Designing an antibody Fv against a Rhodocytophaga glyoxalase

The target was a glyoxalase from Rhodocytophaga, or possibly one domain of it, and the binder was an antibody Fv.

Target sequence: MSRDSQLLNVRPTLHIDSESALPEEQFQNQTLRPILKLQNDLLLVIFESFLAEKSIHFERLTAFQQRVSIENAIKKDLPVRHTLIGCIMGLLTKAEYETFLANRLAYNKRLTALIISRLTDQLVKAQ

Starting Fv: VH: EVKLLESGGGLVKPGGSLKLSCTASGITISKNEMSWVRQIPEKRLEWVASIIQLGFTNYPDSVAGRFTISRDNVRNILYLQMSSLRSEDTALYYCARTFEGGYWGQGTLVTVSS VL: DIVMTQAAFSNPVTLGTSASISCRSTKSLLSRSGKTQLYWYLQKPGQSPQLLIYQLSKLFSGVPNRFSSSGSGTDFTLRISRVEAEDVGVYYCAQALGPSLTFGGGTKLEIK

Structure prediction before any mutation:
Amino acid sequence: MSRDSQLLNVRPTLHIDSESALPEEQFQNQTLRPILKLQNDLLLVIFESFLAEKSIHFERLTAFQQRVSIENAIKKDLPVRHTLIGCIMGLLTKAEYETFLANRLAYNKRLTALIISRLTDQLVKAQ
Amino acid sequence: EVKLLESGGGLVKPGGSLKLSCTASGITISKNEMSWVRQIPEKRLEWVASIIQLGFTNYPDSVAGRFTISRDNVRNILYLQMSSLRSEDTALYYCARTFEGGYWGQGTLVTVSS
Amino acid sequence: DIVMTQAAFSNPVTLGTSASISCRSTKSLLSRSGKTQLYWYLQKPGQSPQLLIYQLSKLFSGVPNRFSSSGSGTDFTLRISRVEAEDVGVYYCAQALGPSLTFGGGTKLEIK
Repeated sequence: MSRDSQLLNVRPTLHIDSESALPEEQFQNQTLRPILKLQNDLLLVIFESFLAEKSIHFERLTAFQQRVSIENAIKKDLPVRHTLIGCIMGLLTKAEYETFLANRLAYNKRLTALIISRLTDQLVKAQ
Repeated sequence: EVKLLESGGGLVKPGGSLKLSCTASGITISKNEMSWVRQIPEKRLEWVASIIQLGFTNYPDSVAGRFTISRDNVRNILYLQMSSLRSEDTALYYCARTFEGGYWGQGTLVTVSS
Repeated sequence: DIVMTQAAFSNPVTLGTSASISCRSTKSLLSRSGKTQLYWYLQKPGQSPQLLIYQLSKLFSGVPNRFSSSGSGTDFTLRISRVEAEDVGVYYCAQALGPSLTFGGGTKLEIK
């Protein structure tokens, strides 16, 4: 069984509304979101390890400070950014990686936003 | 060896302003959460400001809007700018590392009196 | 804000015997990371506060092991075995769970 077949087999099935006509939204919904869900627990561990390494006591932060900390880490801290993005991109098939590269700036922006949203929804205090 | 030394306390009239300084050696202020804590003699300790590694600041309601914590990362100095001072702000003000360190300064006395 | 409550005085103790100091919080001090954010400080006469115990039960460097701390939920106890004259002072508990730091009112240790 090829690597690509094994990667496709491990992904969760998501119910996503089919209203999008744009190729970038279809790639996001059919490829990126399933991989993000698969990797969810690892993404959380990586971010919590980053906080510990920086001696940041995340629970002491206000909800606003928590949100800014997540955004700054993923947009501006290159080591943690590359690790989080790499956890998703490393699970693309060869054809999916070629699709990603063909519109790299747009897909990097989408993936960055999806990671931020996923971490924010799970880690930031309800206020 | 960690050393924290507060200065800038003194006598000030109500409504006045003071700026406290804390010179640090043996620790890097920008890599630690730092706090100002005050104590009225023989009374409880009261936290009045914190600045965390990312530069966010936190204050209790009793001083919010009147006190500003800041730092000079080059000179390794922590500051507390106090304004609109009231008699209830009279206290000994300590500079401290907030977590896992027992590093407190000796305090600098602020007296707010007519 | 989380309120920390202590009695102002301990029961007087004889040198060489044990003492206990209680502290109560209005909210659990257990953080999401599994650490209980309770701290104990001693302020000896004429001195600034000094850290004894951090994160519920961890001794700060240089603190004798005759000091210990335990607790669960919202009730916490500092214990001093074999009290010595140098242990005299005011003991404060403190919480550092949220953005605010709050201290108990302090408990004065008295020797008979």

The site comprised loop residues S55, I56, H57, L61, T62, V124 and K125, and helical residues E48, K54, E59, R60, Q65, V68, S69, N72, Q122 and L123. Target residues carry no prefix, while H: and L: mark the binder's heavy and light chains, each numbered sequentially.

All structures and outcomes here are a model's predictions, unverified by measurement. Each variant was compared with the baseline, the best design up to that point. The first baseline was the starting Fv, which the model could not place reliably on the target.

For the variant with L:P99V and L:L101Q, both in CDR-L3, predicted affinity rose. A defined complex appeared, in which L:V99 lay against L61 and T62 and formed a backbone-to-backbone hydrogen bond with R60, while L:Q101 grazed R60. Proline lacks a backbone NH, so replacing it may have allowed that bond, although the edits were not tested separately. Both entered the baseline.

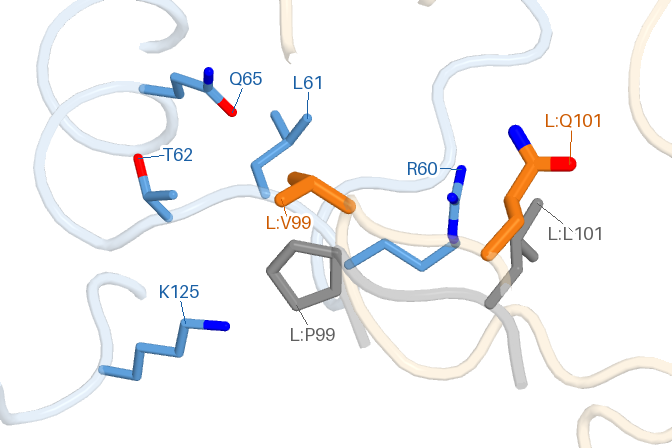
L:P99V and L:L101Q near R60, L61 and T62, with old side chains gray, new ones orange and target residues blue. Throughout, dashed lines are the polar contacts of just the one model drawn; the text counts only contacts that most of the models share.

Together, H:I52T and H:F56Y in CDR-H2 and L:R32M in CDR-L1 rendered the binder far less sticky in the model. H:F56 had rested on Q65 and V68, while H:I52 had brushed L61 and L:R32 had brushed E59 and K125. The variant had no reliable pose. Added hydroxyls near nonpolar side chains or the lost charge could have been responsible.

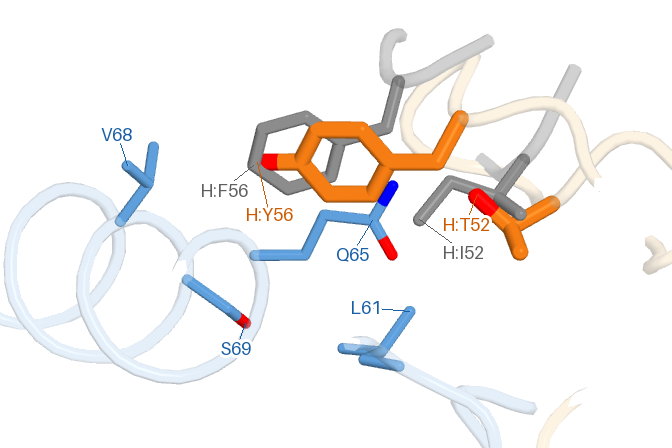
H:F56Y and H:I52T beside L61, Q65, V68 and S69.

With H:N58G in CDR-H2 and L:S100T in CDR-L3, the binder's predicted hold was much weaker. H:N58 had hydrogen-bonded to Q65, whereas L:S100 had only skimmed R60. No dependable complex remained. Glycine removes the bonding amide and loosens the backbone, making it the likelier, though unproven, cause.

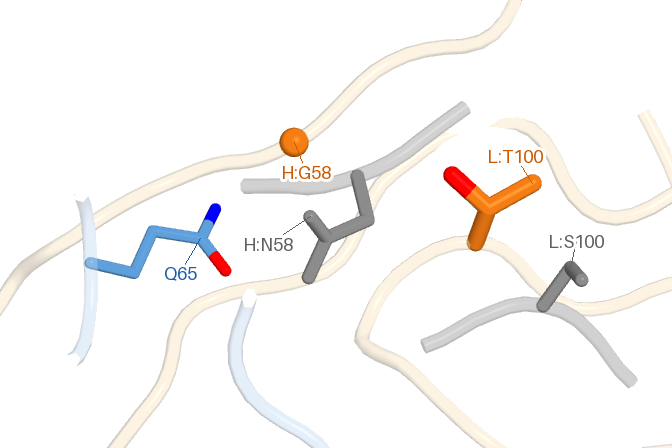
H:N58G and L:S100T, shown with Q65.

The CDR-L1 pair L:S31Y and L:Q37N was computed to be affinity-reducing. L:S31 had made a hydrogen bond to E59, and L:Q37 had lightly touched the same residue. The model could not settle on a pose. Tyrosine carries its hydroxyl much farther out than serine, and perhaps could not reproduce the bond.

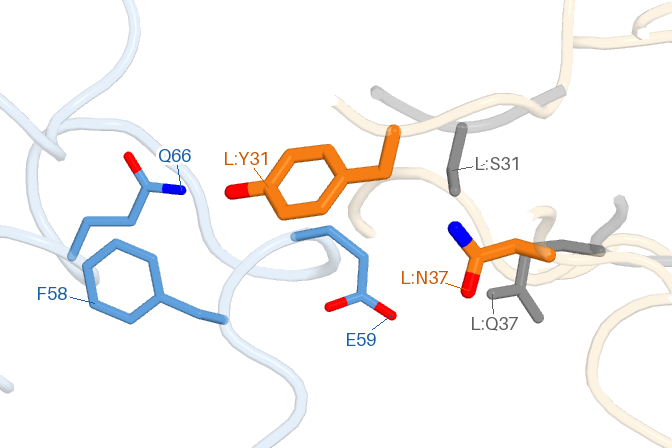
L:S31Y and L:Q37N near F58, E59 and Q66.

Next came L:V99A, which greatly worsened predicted binding. Valine had both bonded to the R60 backbone and packed against L61 and T62; with alanine, the placement became uncertain. Alanine offers the same backbone groups, so the valine side chain evidently mattered too, through packing or by shaping the loop.

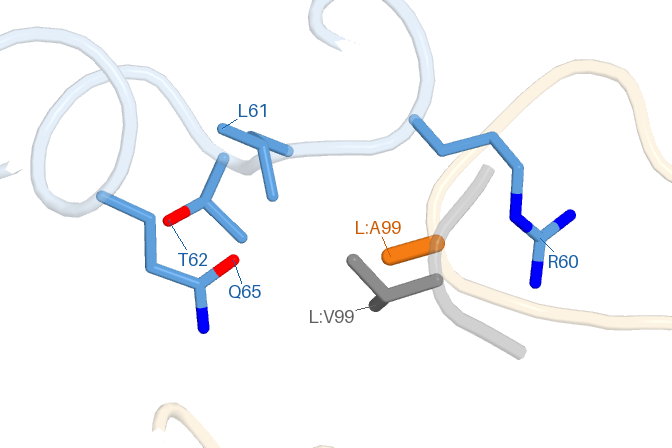
L:V99A beside R60, L61, T62 and Q65.

For the H:I52F variant, predicted affinity rose sharply. Isoleucine had scarcely reached L61, but phenylalanine packed against both R60 and L61. A broad aromatic face suits a leucine and the long side chain of an arginine. The surrounding interface shifted as well: H:E33 gained a hydrogen bond to H57, H:S50 gained one to R60, and H:L54 moved from I56 to N72. Backbone bonds from L:S33 to E59 and from L:A96 to R60 were lost. This variant became the baseline.

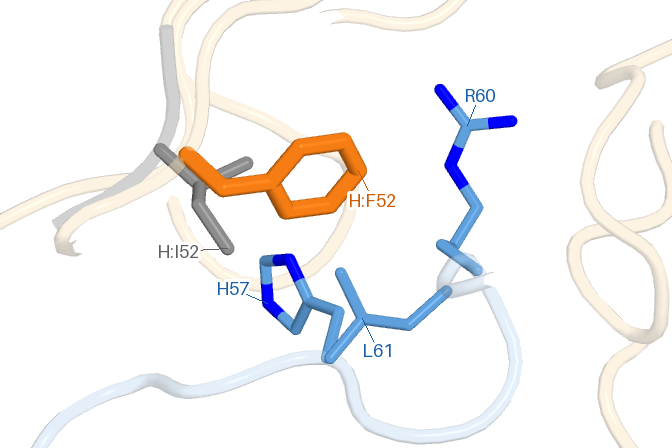
H:I52F with H57, R60 and L61.

The combination of H:F52L, H:E100K in CDR-H3 and L:R32K left the modelled binder much less sticky. Besides the ring's packing, the baseline had a hydrogen bond from H:E100 to H57, and L:R32 lay on L123 while bonding to the backbone of Q122 and V124. No trustworthy pose survived. Losing the ring, reversing a charge and removing arginine's versatile bonding group could each have contributed.

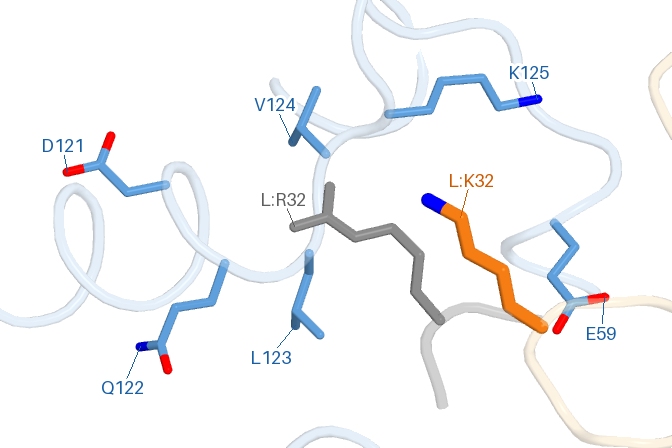
L:R32K near E59, Q122, L123, V124 and K125.

In the variant with H:F52D and the CDR-H3 edit H:T98S, the predicted hold was far weaker. Aspartate made only slight contact with L61, and H:S98 lost threonine's faint touch on H57. Much of the earlier rearrangement reversed: the H:E33 and H:S50 bonds disappeared, and H:L54 returned to I56. A negative charge near R60 was apparently no substitute for a large packing surface.

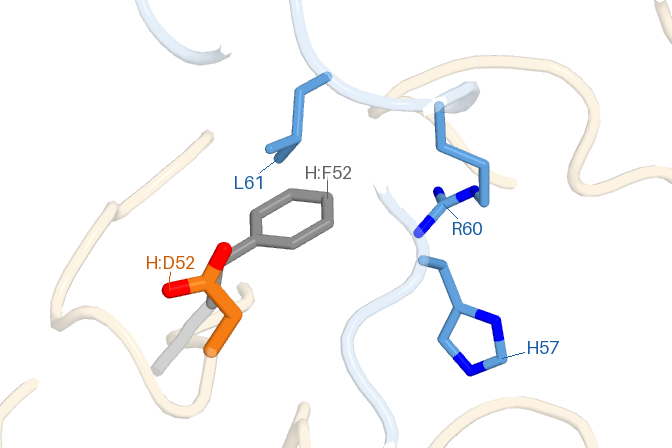
H:F52D with H57, R60 and L61.

On its own, H:F56L was predicted to be strongly affinity-reducing. Phenylalanine had covered Q65 and V68, and with leucine the model found no convincing complex. Hydrophobicity alone seemed insufficient on this helix, which probably called for the ring's reach and flat shape.

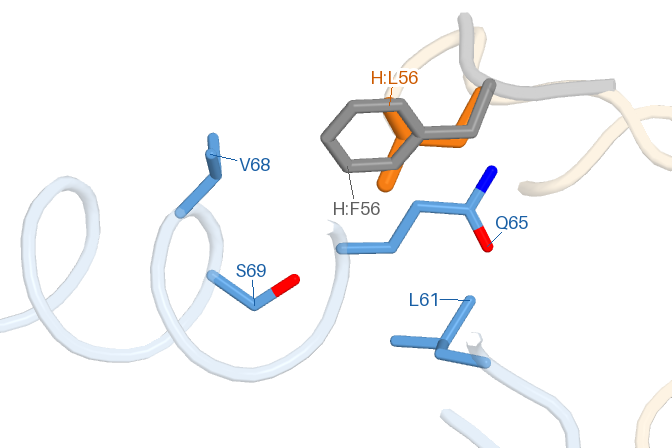
H:F56L beside L61, Q65, V68 and S69.

The CDR-H2 edit H:L54I greatly worsened computed binding. Leucine had packed against S69 and N72, whereas isoleucine kept no consistent contact. Farther away, L:S31 lost its packing on E59 and L:V99 its bond to R60. The two side chains are isomers, so isoleucine's branching closer to the backbone was the likely difficulty.

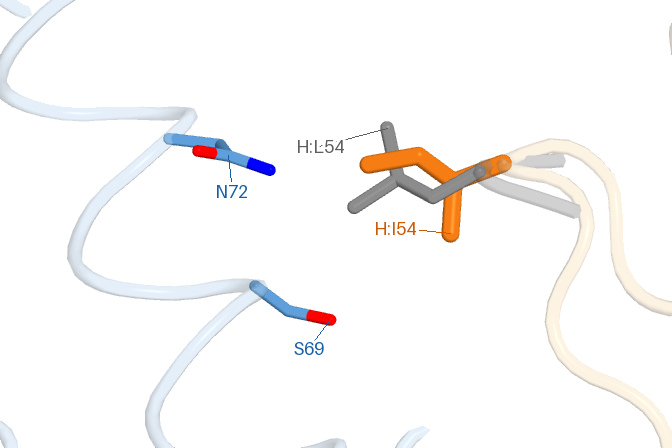
H:L54I with S69 and N72.

For L:A96G in CDR-L3, predicted affinity stayed about level. Alanine had grazed E59 and R60; glycine formed a backbone hydrogen bond to R60, and L:L97 settled against E59. However, H:S50 and L:V99 lost their bonds to R60. The gains and losses appeared to cancel, and the baseline was retained.

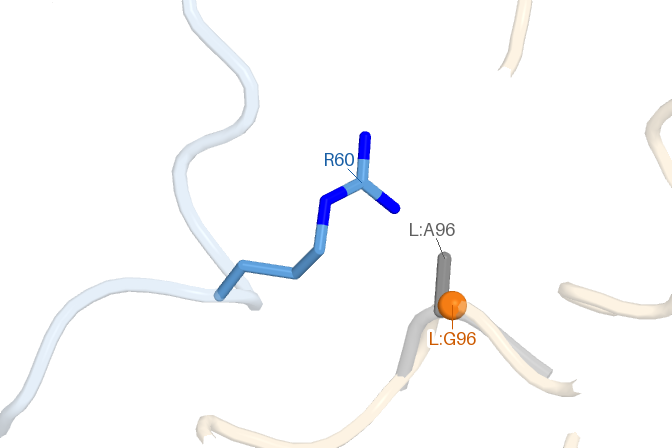
L:A96G next to R60.

The edits H:T98S and H:F99L in CDR-H3, with L:K35N in CDR-L1, made the binder stickier in the model. H:F99 had lacked a persistent contact, but H:L99 packed against H57, and H:E100 now did so too. H:S98 brushed H57 as threonine had, and L:35 had no stable contact in either form. A closer fit around the histidine plausibly explained the gain, though no edit was isolated. All three joined the baseline.

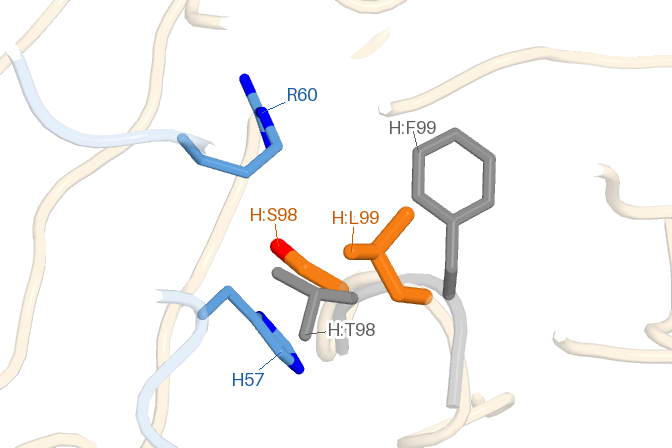
H:F99L and H:T98S near H57 and R60.

With H:L99R, L:S33A in CDR-L1 and L:V99Y, the predicted hold was much weaker. H:L99 had packed on H57, L:S33 had skimmed E48 and E59, and L:V99 had bonded to R60 while resting on T62. The variant could not be placed with confidence. Arginine brought charge to a packing position and tyrosine added considerable bulk, either of which might have disturbed the fit.

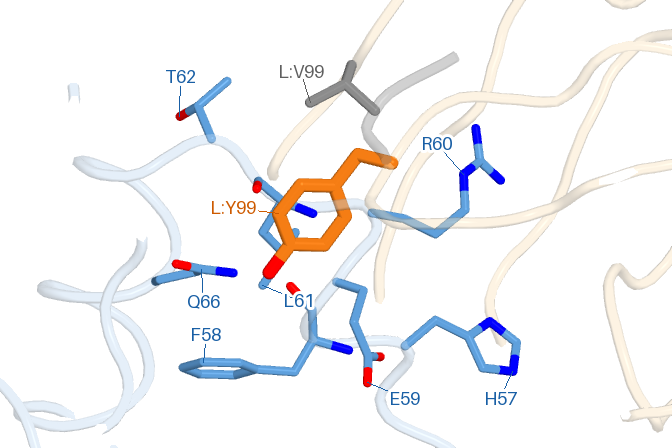
L:V99Y near R60, L61 and T62, with the variant overlaid on the baseline's pose.

The CDR-L3 set L:A96E, L:V99K and L:Q101L was computed to be strongly affinity-reducing. Lysine kept the backbone bond to R60 but lost the packing on T62, and H:Q53 came away from I56. Glutamate, like alanine, only grazed R60. New packing by L:L101 on R60 and L:L97 on E59 did not compensate. This again suggested that the backbone bond at L:99 was not enough.

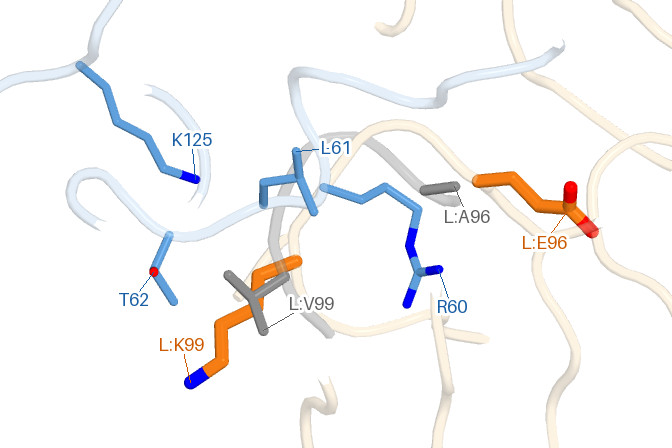
L:V99K and L:A96E near R60, L61, T62 and K125.

The CDR-L3 pair L:G98N and L:V99T left predicted binding essentially unchanged. Both positions kept their backbone bonds to R60, and threonine packed against R60 and L61 as well as T62. Threonine shares valine's branched shape, which may explain why it was tolerated. The baseline stayed as it was.

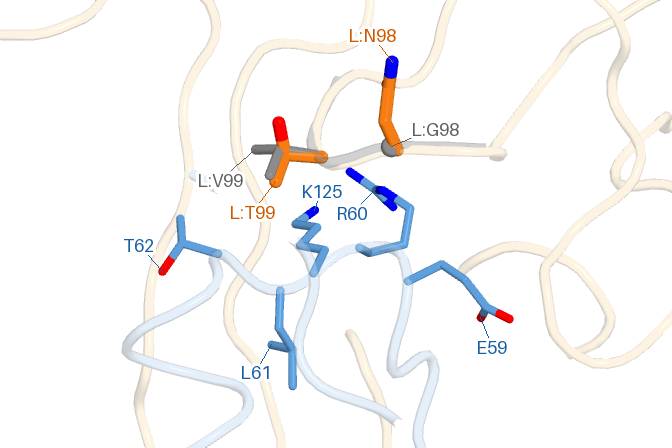
L:V99T and L:G98N beside E59, R60, L61 and T62.

For the variant with H:F52Y, H:L54R and L:V99T, predicted affinity fell steeply. Tyrosine preserved the packing on R60 and L61 and bonded to the R60 backbone, but H:N58 lost its own bond there. Arginine abandoned S69 and N72 and only brushed D77. L:T99 bonded to and packed on R60 but left T62. Since threonine had been tolerated before, suspicion fell on the heavy-chain edits, particularly the loss of H:L54.

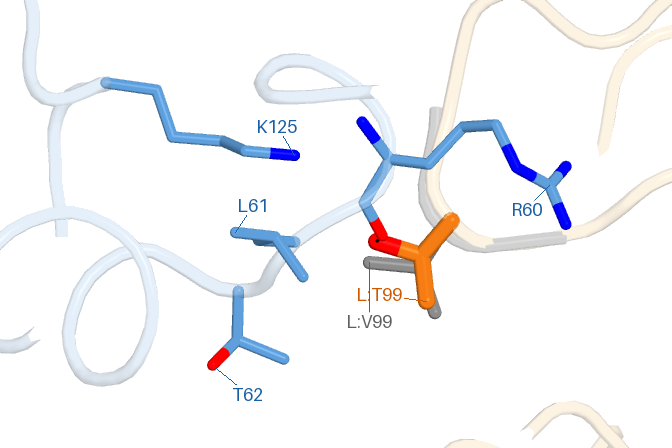
L:V99T with R60, L61, T62 and K125.

The best design overall carried H:I52F, H:T98S, H:F99L, L:K35N, L:P99V and L:L101Q. It had a confidently modelled interface and was predicted to bind far better than the starting Fv.

Final Fv: VH: EVKLLESGGGLVKPGGSLKLSCTASGITISKNEMSWVRQIPEKRLEWVASIFQLGFTNYPDSVAGRFTISRDNVRNILYLQMSSLRSEDTALYYCARSLEGGYWGQGTLVTVSS VL: DIVMTQAAFSNPVTLGTSASISCRSTKSLLSRSGNTQLYWYLQKPGQSPQLLIYQLSKLFSGVPNRFSSSGSGTDFTLRISRVEAEDVGVYYCAQALGVSQTFGGGTKLEIK

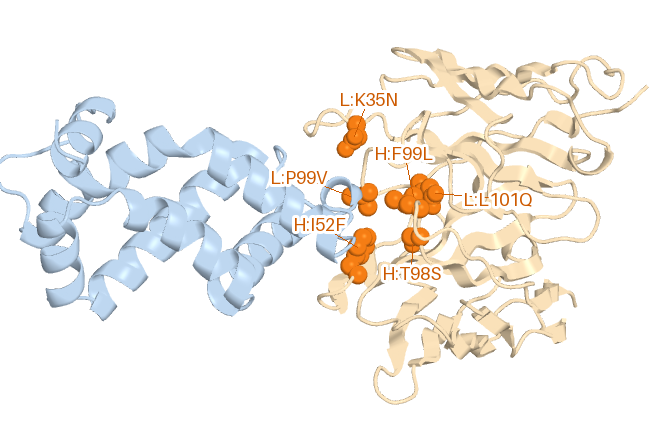
The final complex, with the target pale blue, the binder pale orange and side chains that differ from the start as orange spheres.

For this target, the predictions favored a binder that surrounded R60 and its neighbors. That meant an aromatic ring at H:52, best as phenylalanine, against R60 and L61, backbone bonds to R60 from L:98 and L:99, and a compact branched residue such as valine at L:99 against T62. Along the adjoining helix, they favored phenylalanine at H:56 on Q65 and V68, and leucine at H:54 on S69 and N72. H57 was met by leucine at H:99 and glutamates at H:100 and H:33, the latter also forming a salt bridge with R60. Polar side chains completed the interface, with H:N58 bonding to Q65 and the R60 backbone, H:Q53 to the backbone of K54 and S55, and L:R32 to that of V124.

The predictions argued against shrinking L:V99 or H:F56 and against changing the branching of H:L54. Variants that put charge at H:52, H:54, H:99 or L:99 also fared poorly, though always alongside other edits. Side chains whose shape fitted the surface were favored more consistently than an added hydrogen bond or charge.